The target, a Helicobacter RelE family toxin of a type II toxin-antitoxin system: MSLGYKILINPKAKKQLQKLDFSLCQRIAKLFDTLQTIGNPRNKGKPLVANLAGFWRYRVGDWRIICEIVDSSNCIYVIDIRHRSEVYK

The starting minibinder, 90 residues long: SEKEEKERLYRKIKRLVNEILRKAEEKGYQVGGIRILFFSLLEEQYKKSVEALKKVIELLKEYLEEAKKKEVISEEEVEEYVKKMKEALQ

The predicted pose of the binder on its target:
């Protein structure tokens, strides 16, 4: 457990965050705390499949936080935030 | 100018966020995630306007009130930061 991951938020996800209720944003911030301290961020969430293979999904209530985990730089990129109702799009 | 006022307000808000979160961290509160949130919001609002930046101050006040309830930040400290926020808006 010698390496922590840095959370970086891509432009699309930044715009999505500013539209969310602040209490939900704070719950997402707690997820970020967990991901930075857990050692292996893949111990939480689930991998995505098909055309999103290589990405990970984390859940905060009805919302899904889509991330790309880049081990070579110890970075987790938050790329998309989706409501569960958007899963079929 | 509007650009100069936006830059001045941005810097003051960034300083306030850092000060408040450092205080919470000194008391043992975990601040890594909330720091990421506030800087992301601050950067997005800075792209927009002075009025958009003022919304970040409103959210920071909301955070302060939660911190006060959890006894992470004293009532006196909250009053001090609120005063600094008012001064930043002038």
């Amino acid at each position: 457990m010698s390496l922590g991951y840095k959370i970086l938020i891509n432009p699309k996800a930044k715009k999505q965050l500013q539209k969310l209720d602040f209490s939900l944003c704070q719950r997402i911030a707690k997820l970020f705390d967990t991901l930075q301290t857990i050692g292996n961020p893949r111990n939480k969430g689930k991998p995505l499949v098909a055309n999103l293979a290589g990405f990970w999904r984390y859940r905060v209530g009805d919302w899904r936080i889509i991330c790309e985990i880049v081990d070579s730089s110890n970075c987790i990129y938050v790329i998309d935030i989706r409501h569960r109702s958007e899963v079929y799009k | 100018s509007e650009k100069e006022e936006k830059e001045r307000l941005y810097r003051k808000i960034k300083r306030l966020v850092n000060e408040i979160l450092r205080k919470a961290e000194e008391k043992g509160y975990q601040v890594g995630g909330i720091r990421i949130l506030f800087f992301s919001l601050l950067e997005e609002q800075y792209k927009k306007s002075v009025e958009a930046l003022k919304k970040v101050i409103e959210l920071l006040k909301e955070y302060l009130e939660e911190a006060k309830k959890k006894e992470v930040i004293s009532e006196e400290e909250v009053e001090e930061y609120v005063k600094k926020m008012k001064e930043a808006l002038q």

The site was mostly helical. The target offered nonpolar surface at Phe22, Cys25 and Phe32 and at the strand residues Ile7 and Ile9, with polar partners at Lys14, Gln18, Gln26 and Asp33. The binder met it mainly through helices 2 and 3.

Nothing was measured: all structures and effects on binding were predicted by a model. Each design was made from the best so far, called the working design, and compared with it. Residues below are the binder's unless assigned to the target.

The first design made Leu59→Asp in helix 3, where leucine had rested on the target's Phe22. The variant was predicted to be a worse binder than the working design. It could not be placed reliably on the target; in this sequence, a charge may have been a poor exchange for a nonpolar contact.

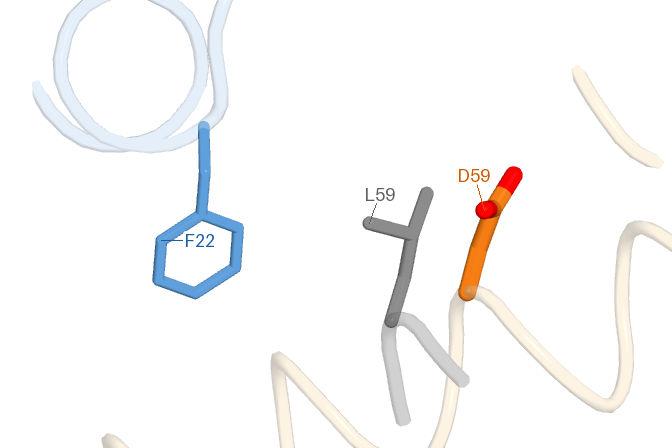
Leu59→Asp beside the target's Phe22, with the old side chain gray, the new one orange and target residues blue. Dashes in these pictures mark polar contacts in a single prediction; the text goes by what most predictions agree on, which may be fewer bonds.

The second design combined Gly32→Ser, Gly33→Glu and Phe38→Val in helix 2 with Leu59→Met. Gly32 had grazed the target's Asp33 and Gln36, Gly33 had made a backbone hydrogen bond to that aspartate, and the other two had touched the target's Phe22. With these swapped in, predicted binding ended up weaker. No dependable pose emerged, perhaps because side chains at the glycine positions crowded a close approach.

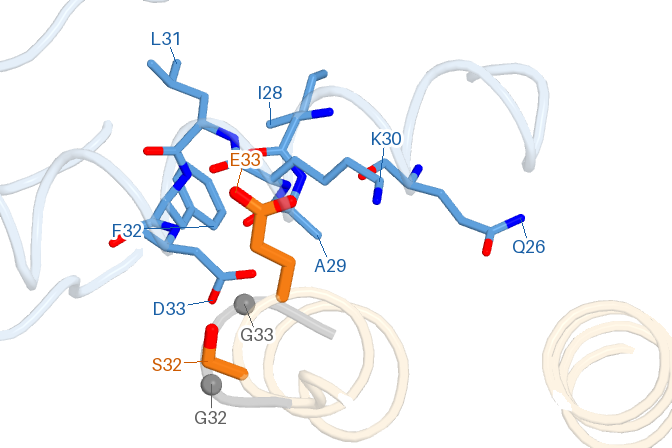
Gly33→Glu and Gly32→Ser, overlaid on the earlier pose near the target's Ala29, Phe32 and Asp33.

Leu37→Met changed a helix 2 residue lying against the target's Phe22 and Cys25. The modelled interface was far worse than that of the working design, and its geometry was uncertain. Both side chains are nonpolar, which suggested that shape or flexibility mattered here.

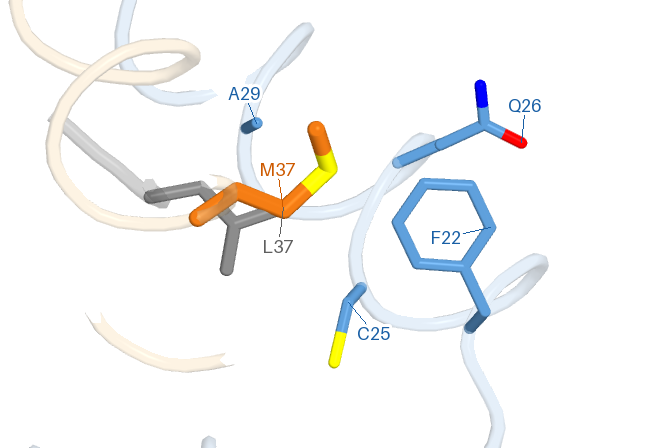
Leu37→Met with the target's Phe22, Cys25, Gln26 and Ala29.

The next design carried Gln30→His, Val31→Arg, Glu44→Trp and Glu66→Asn. In the loop, Gln30 had leaned on the target's Asp33 and Val31 had brushed it. Glu44 in helix 2 had touched the target's Lys14, and Glu66 in helix 3 had hydrogen-bonded to the target's Gln26. In predicted binding, a large advantage went to the working design. The variant had no clear placement, and no single substitution could be blamed.

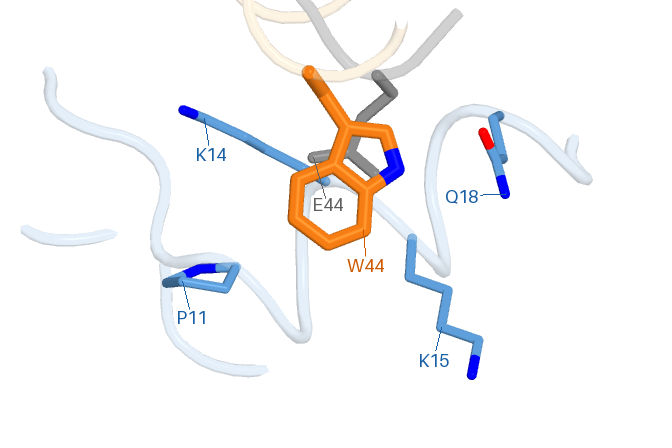
Glu44→Trp among the target's Pro11, Lys14, Lys15 and Gln18.

Gly33→Asn, Leu59→Phe, Glu62→Asp and Glu66→Ala came together. Gly33 and Glu66 had hydrogen-bonded to the target's Asp33 and Gln26 respectively, while Leu59 and Glu62 had met the target's Phe22. This variant was computed to be a far worse binder than the working design. Without a trustworthy pose, the contacts offered no explanation.

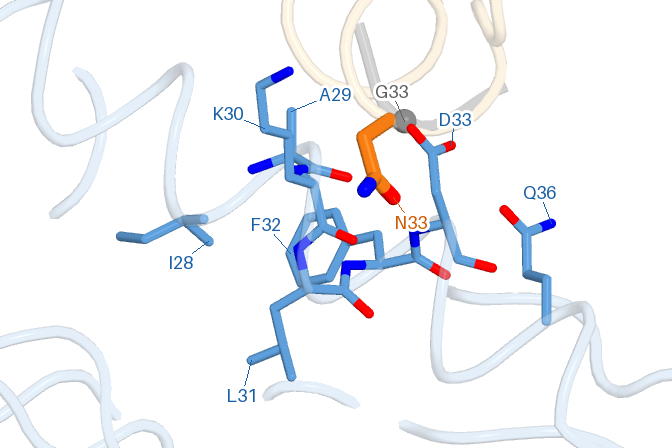
Gly33→Asn, overlaid on the earlier pose near the target's Ala29, Phe32, Asp33 and Gln36.

Another design joined Gln30→Asn, Gly33→Ala, Ile36→Tyr and Glu44→His. The first two positions had contacted the target's Asp33, and Glu44 its Lys14; Ile36 in helix 2 had nestled against the target's Ile7, Ile9 and Phe32. These changes left the binder much weaker in the prediction, with no settled position. Extra bulk at 33 or 36 was a plausible cause, though neither was tested alone.

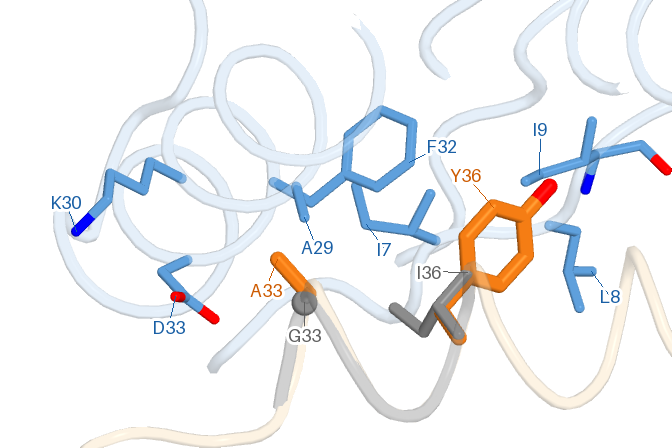
Ile36→Tyr and Gly33→Ala, overlaid on the earlier pose near the target's Ile7, Ile9, Phe32 and Asp33.

Glu66→Tyr replaced the helix 3 glutamate that hydrogen-bonded to the target's Gln26. The predicted interface was worse than the working design's. New contacts could not be assigned, but a bulky ring may have suited this polar spot less well than a flexible acid.

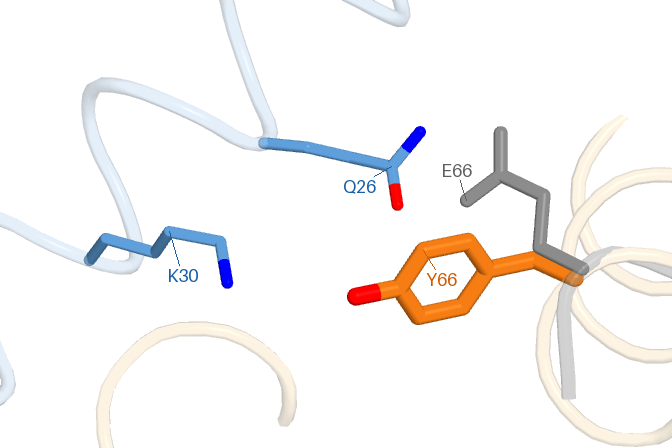
Glu66→Tyr, overlaid on the earlier pose beside the target's Gln26 and Lys30.

Glu62→Gln altered a helix 3 side chain resting on the target's Phe22. Against the working design, the predicted advantage went to the variant, and it was carried forward. Gln62 kept the contact. An amide of nearly the same size probably sat more comfortably against the aromatic ring than a negative charge had.

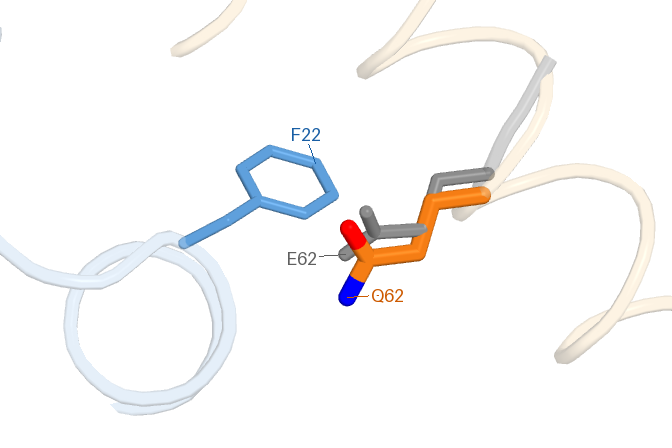
Glu62→Gln beside the target's Phe22.

Leu59→Glu returned to the leucine touching the target's Phe22. The variant was predicted to bind far worse than the working design and had no reliable pose. As with aspartate, the cost of drawing an acid out of water may have been too high in this setting.

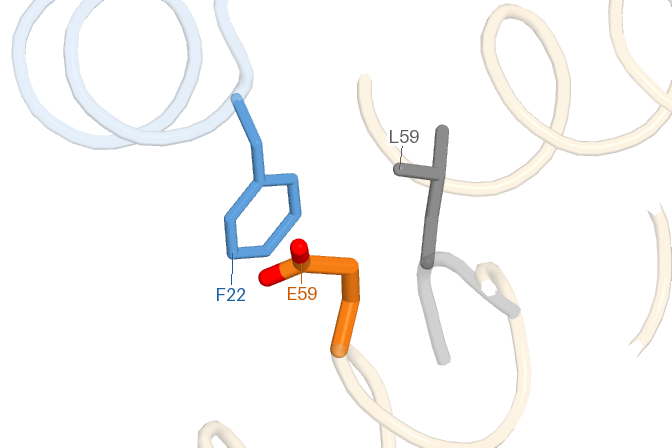
Leu59→Glu beside the target's Phe22.

The tenth design combined Glu25→Asp, Leu37→Phe, Leu59→Ile and Glu66→Lys. Glu25 in helix 1 had no lasting target contact, while Leu37 by now lay against the target's Phe22, Cys25, Gln26 and Ala29. Leu59 had touched the target's Phe22, and Glu66 had bonded to its Gln26. With all four in place, computed binding was far weaker and the placement unresolved. Crowding at 37 or charge reversal at 66 could have contributed.

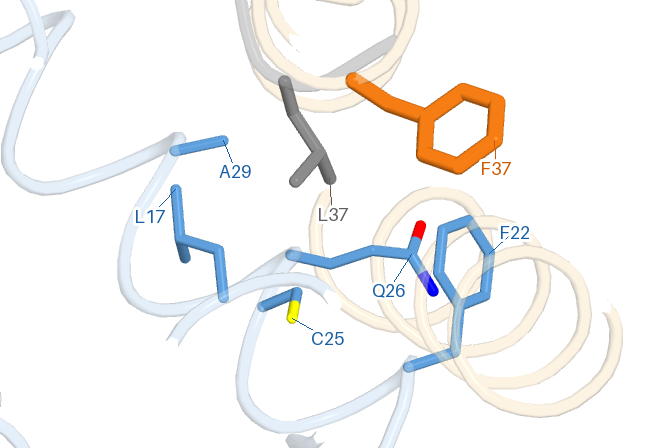
Leu37→Phe, overlaid on the earlier pose among the target's Leu17, Phe22, Cys25, Gln26 and Ala29.

Leu37→Phe appeared again with Leu41→Phe, Gln45→His and Glu66→Arg. Leu37 and Glu66 had the contacts just described; in helix 2, Leu41 had pressed on the target's Gln18 and Gln45 had hydrogen-bonded to it. The modelled interface fell far below the working design's. No firm pose was found, and two added rings may have overfilled the face of helix 2.

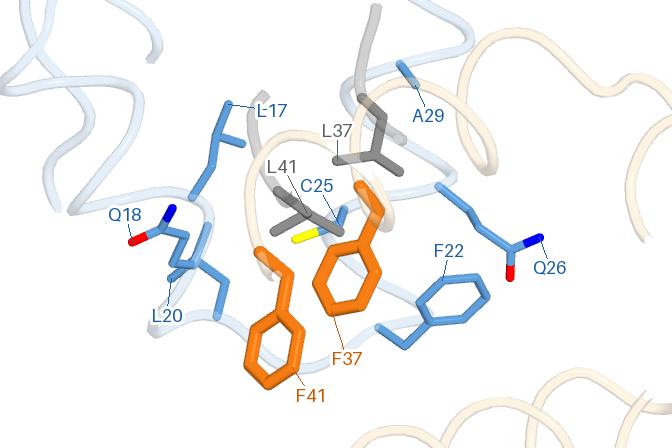
Leu37→Phe and Leu41→Phe with the target's Leu17, Gln18, Phe22 and Cys25.

Lys48→Gln changed another helix 2 hydrogen-bond partner of the target's Gln18. Predicted binding was roughly a tie, so the working design kept lysine. Gln48 still made the bond, although Gln45 lost its own to the same residue. A positive charge at 48 therefore seemed dispensable.

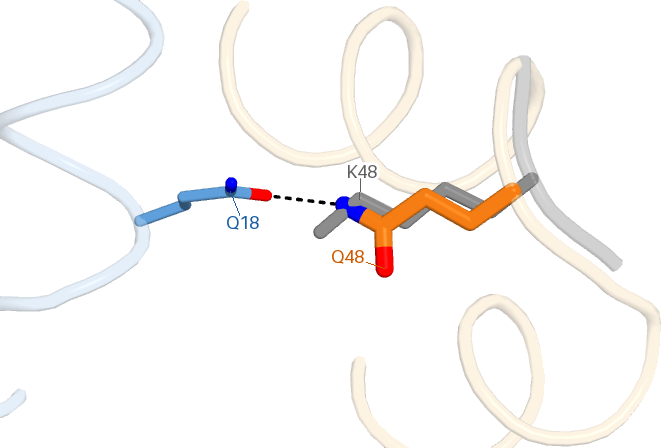
Lys48→Gln beside the target's Gln18.

Leu37→Ile reshaped the side chain lying on the target's Phe22, Cys25, Gln26 and Ala29. The variant was predicted to be a far better binder and became the working design. Ile37 packed against the target's Leu17, Ala29 and Phe32, and Ile34 gained a contact with that alanine, while Glu66 lost its bond to the target's Gln26. Isoleucine branches closer to the backbone than leucine, which probably fitted this nonpolar patch well enough to outweigh the lost bond.

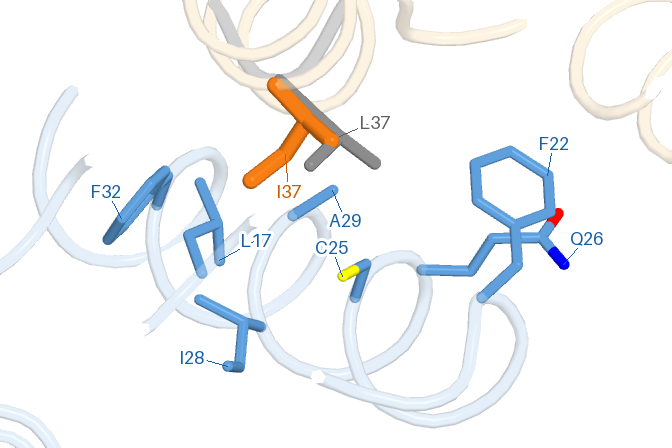
Leu37→Ile among the target's Leu17, Phe22, Cys25, Ala29 and Phe32.

Tyr63→Phe removed the hydroxyl from a helix 3 ring that touched the target's Phe22. The swap left predicted binding weaker. Phe63 held the contact, while Ile37 gained one with the target's Cys25 and Ser40 with its Lys14, so the contacts did not explain the decline.

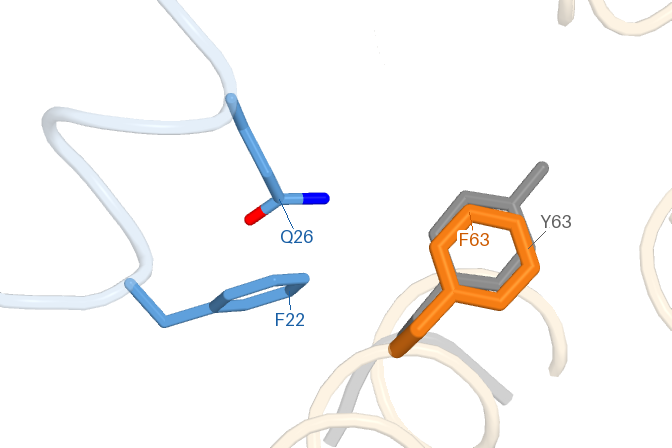
Tyr63→Phe with the target's Phe22 and Gln26.

Lys70→Trp replaced a helix 3 lysine sitting near a like charge, the target's Lys30. The computed interface was far worse than that of the working design. Trp70 found no steady partner on the target. Removing a possible repulsion brought no net benefit, and the size of the loss went unexplained.

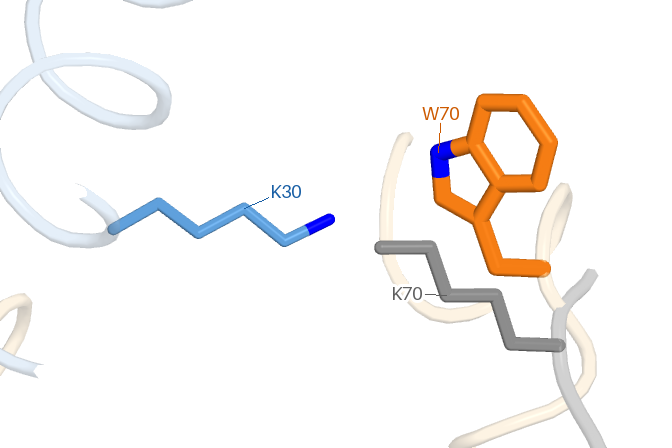
Lys70→Trp near the target's Lys30.

Val31→Ala, Phe38→His, Glu43→His and Leu59→Val were tried together. Val31 had skimmed the target's Asp33, Phe38 and Leu59 had met its Phe22, and Glu43 in helix 2 had formed a salt bridge with its Lys14. The prediction favored the working design by a wide margin. The pose was uncertain; losing the charge pair or nonpolar packing could each have mattered.

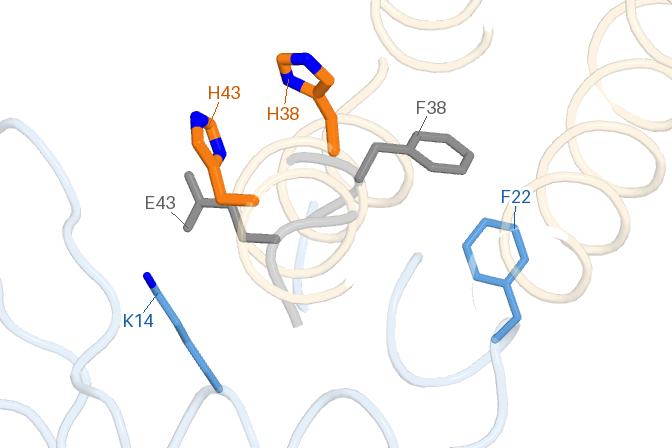
Glu43→His and Phe38→His, overlaid on the earlier pose with the target's Lys14 and Phe22.

Phe38→His was then made alone, at the helix 2 ring contacting the target's Phe22. This variant was modelled as a far worse binder than the working design and could not be positioned with confidence. The smaller, more polar histidine was presumably a poor partner for the target's nonpolar ring.

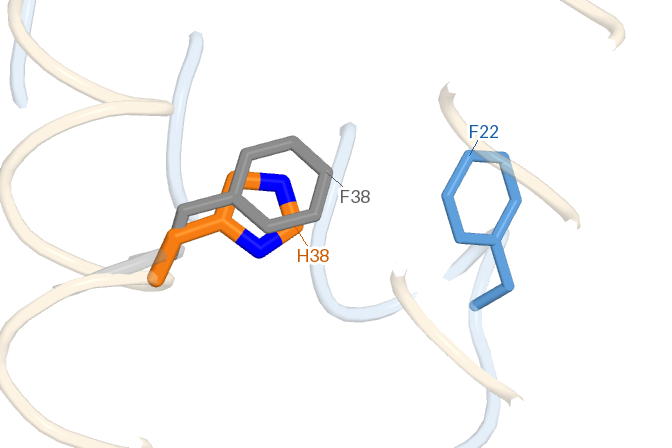
Phe38→His beside the target's Phe22.

The next design brought Gln30→Tyr, Ile37→Tyr, Ser40→Tyr and Lys55→Gln. Gln30 had touched the target's Asp33, and Ile37 its Leu17, Ala29 and Phe32. Ser40 in helix 2 had only grazed the target's Ile9, Lys14 and Leu17, and Lys55 in helix 3 had no persistent contact. With these substitutions, expected binding ended up far weaker. No credible pose remained, possibly because tyrosines at 37 and 40 were too large for the space.

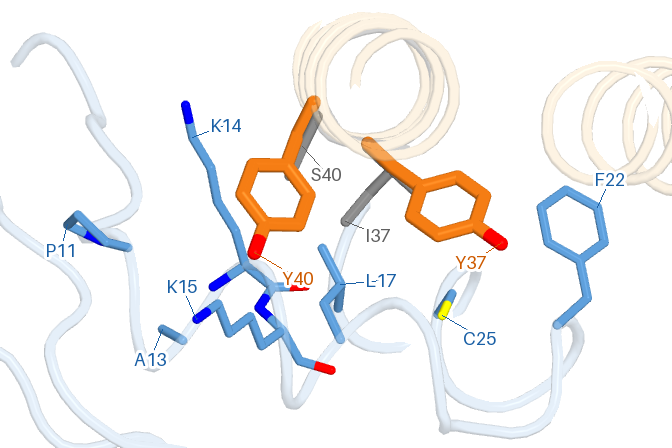
Ile37→Tyr and Ser40→Tyr, overlaid on the earlier pose near the target's Lys14, Leu17, Phe22 and Cys25.

Arg11→Lys, Gln30→Pro, Leu59→Asp and Glu80→Lys made up another design. Arg11 in helix 1 and Glu80 in helix 4 had no steady target contact; Gln30 had rested on the target's Asp33, and Leu59 on its Phe22. The predicted advantage went to the variant, and all four were kept. Pro30 and Asp59 retained those partners. Leu41 reached the target's Phe22, Gln62 hydrogen-bonded to its Ser23 and Glu66 regained the bond to its Gln26, while Gln45 lost the bond to its Gln18. Proline may have stiffened the loop, but no substitution could be credited alone. Since Leu59→Asp had hurt the starting design, its cost was apparently either offset or dependent on the surrounding sequence.

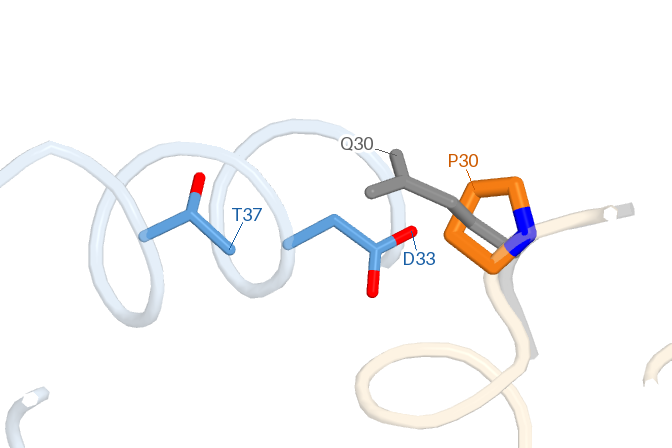
Gln30→Pro near the target's Asp33 and Thr37.

That design was the best overall, with a confidently modelled interface and far better predicted binding than the start. It carried Arg11→Lys, Gln30→Pro, Leu37→Ile, Leu59→Asp, Glu62→Gln and Glu80→Lys.

Its sequence: SEKEEKERLYKKIKRLVNEILRKAEEKGYPVGGIRIIFFSLLEEQYKKSVEALKKVIEDLKQYLEEAKKKEVISEEEVEKYVKKMKEALQ

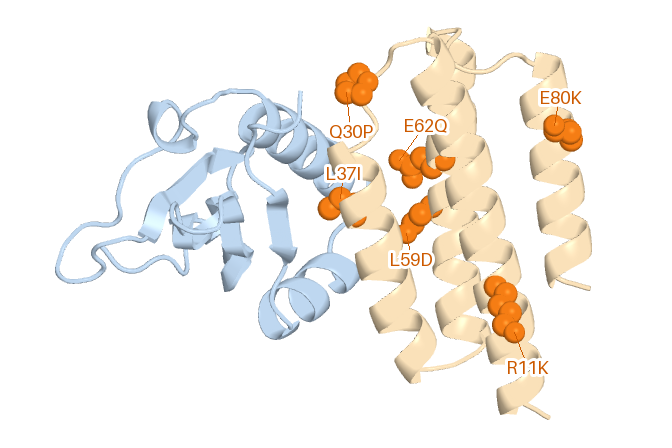
The whole final complex, with the target pale blue, the binder pale orange and side chains that differ from the start as orange spheres.

Against this target, the predictions favored a closely fitted nonpolar face on helix 2. The clearest preferences were isoleucine at 37, against the target's Leu17, Ala29 and Phe32, and phenylalanine over histidine at 38, against its Phe22. Ile34, Ile36 and Leu41 completed that face. From helix 3, the same target ring was better served by neutral glutamine than glutamate at 62, and by tyrosine than phenylalanine at 63.

Around this core, the favored design paired the Gly33 backbone with the target's Asp33, Glu43 with its Lys14, Lys48 with its Gln18 and Glu66 with its Gln26. Glutamine did about as well at 48, while 33 and 43 were never varied alone. The predictions argued against methionine at 37, tyrosine at 66 and tryptophan at 70 and, from combined substitutions only, against rings at 37 or any replacement tried for Gly33. An acid at 59 was disfavored as a lone change and was accepted only alongside other substitutions, in a binder that already had Ile37 and Gln62.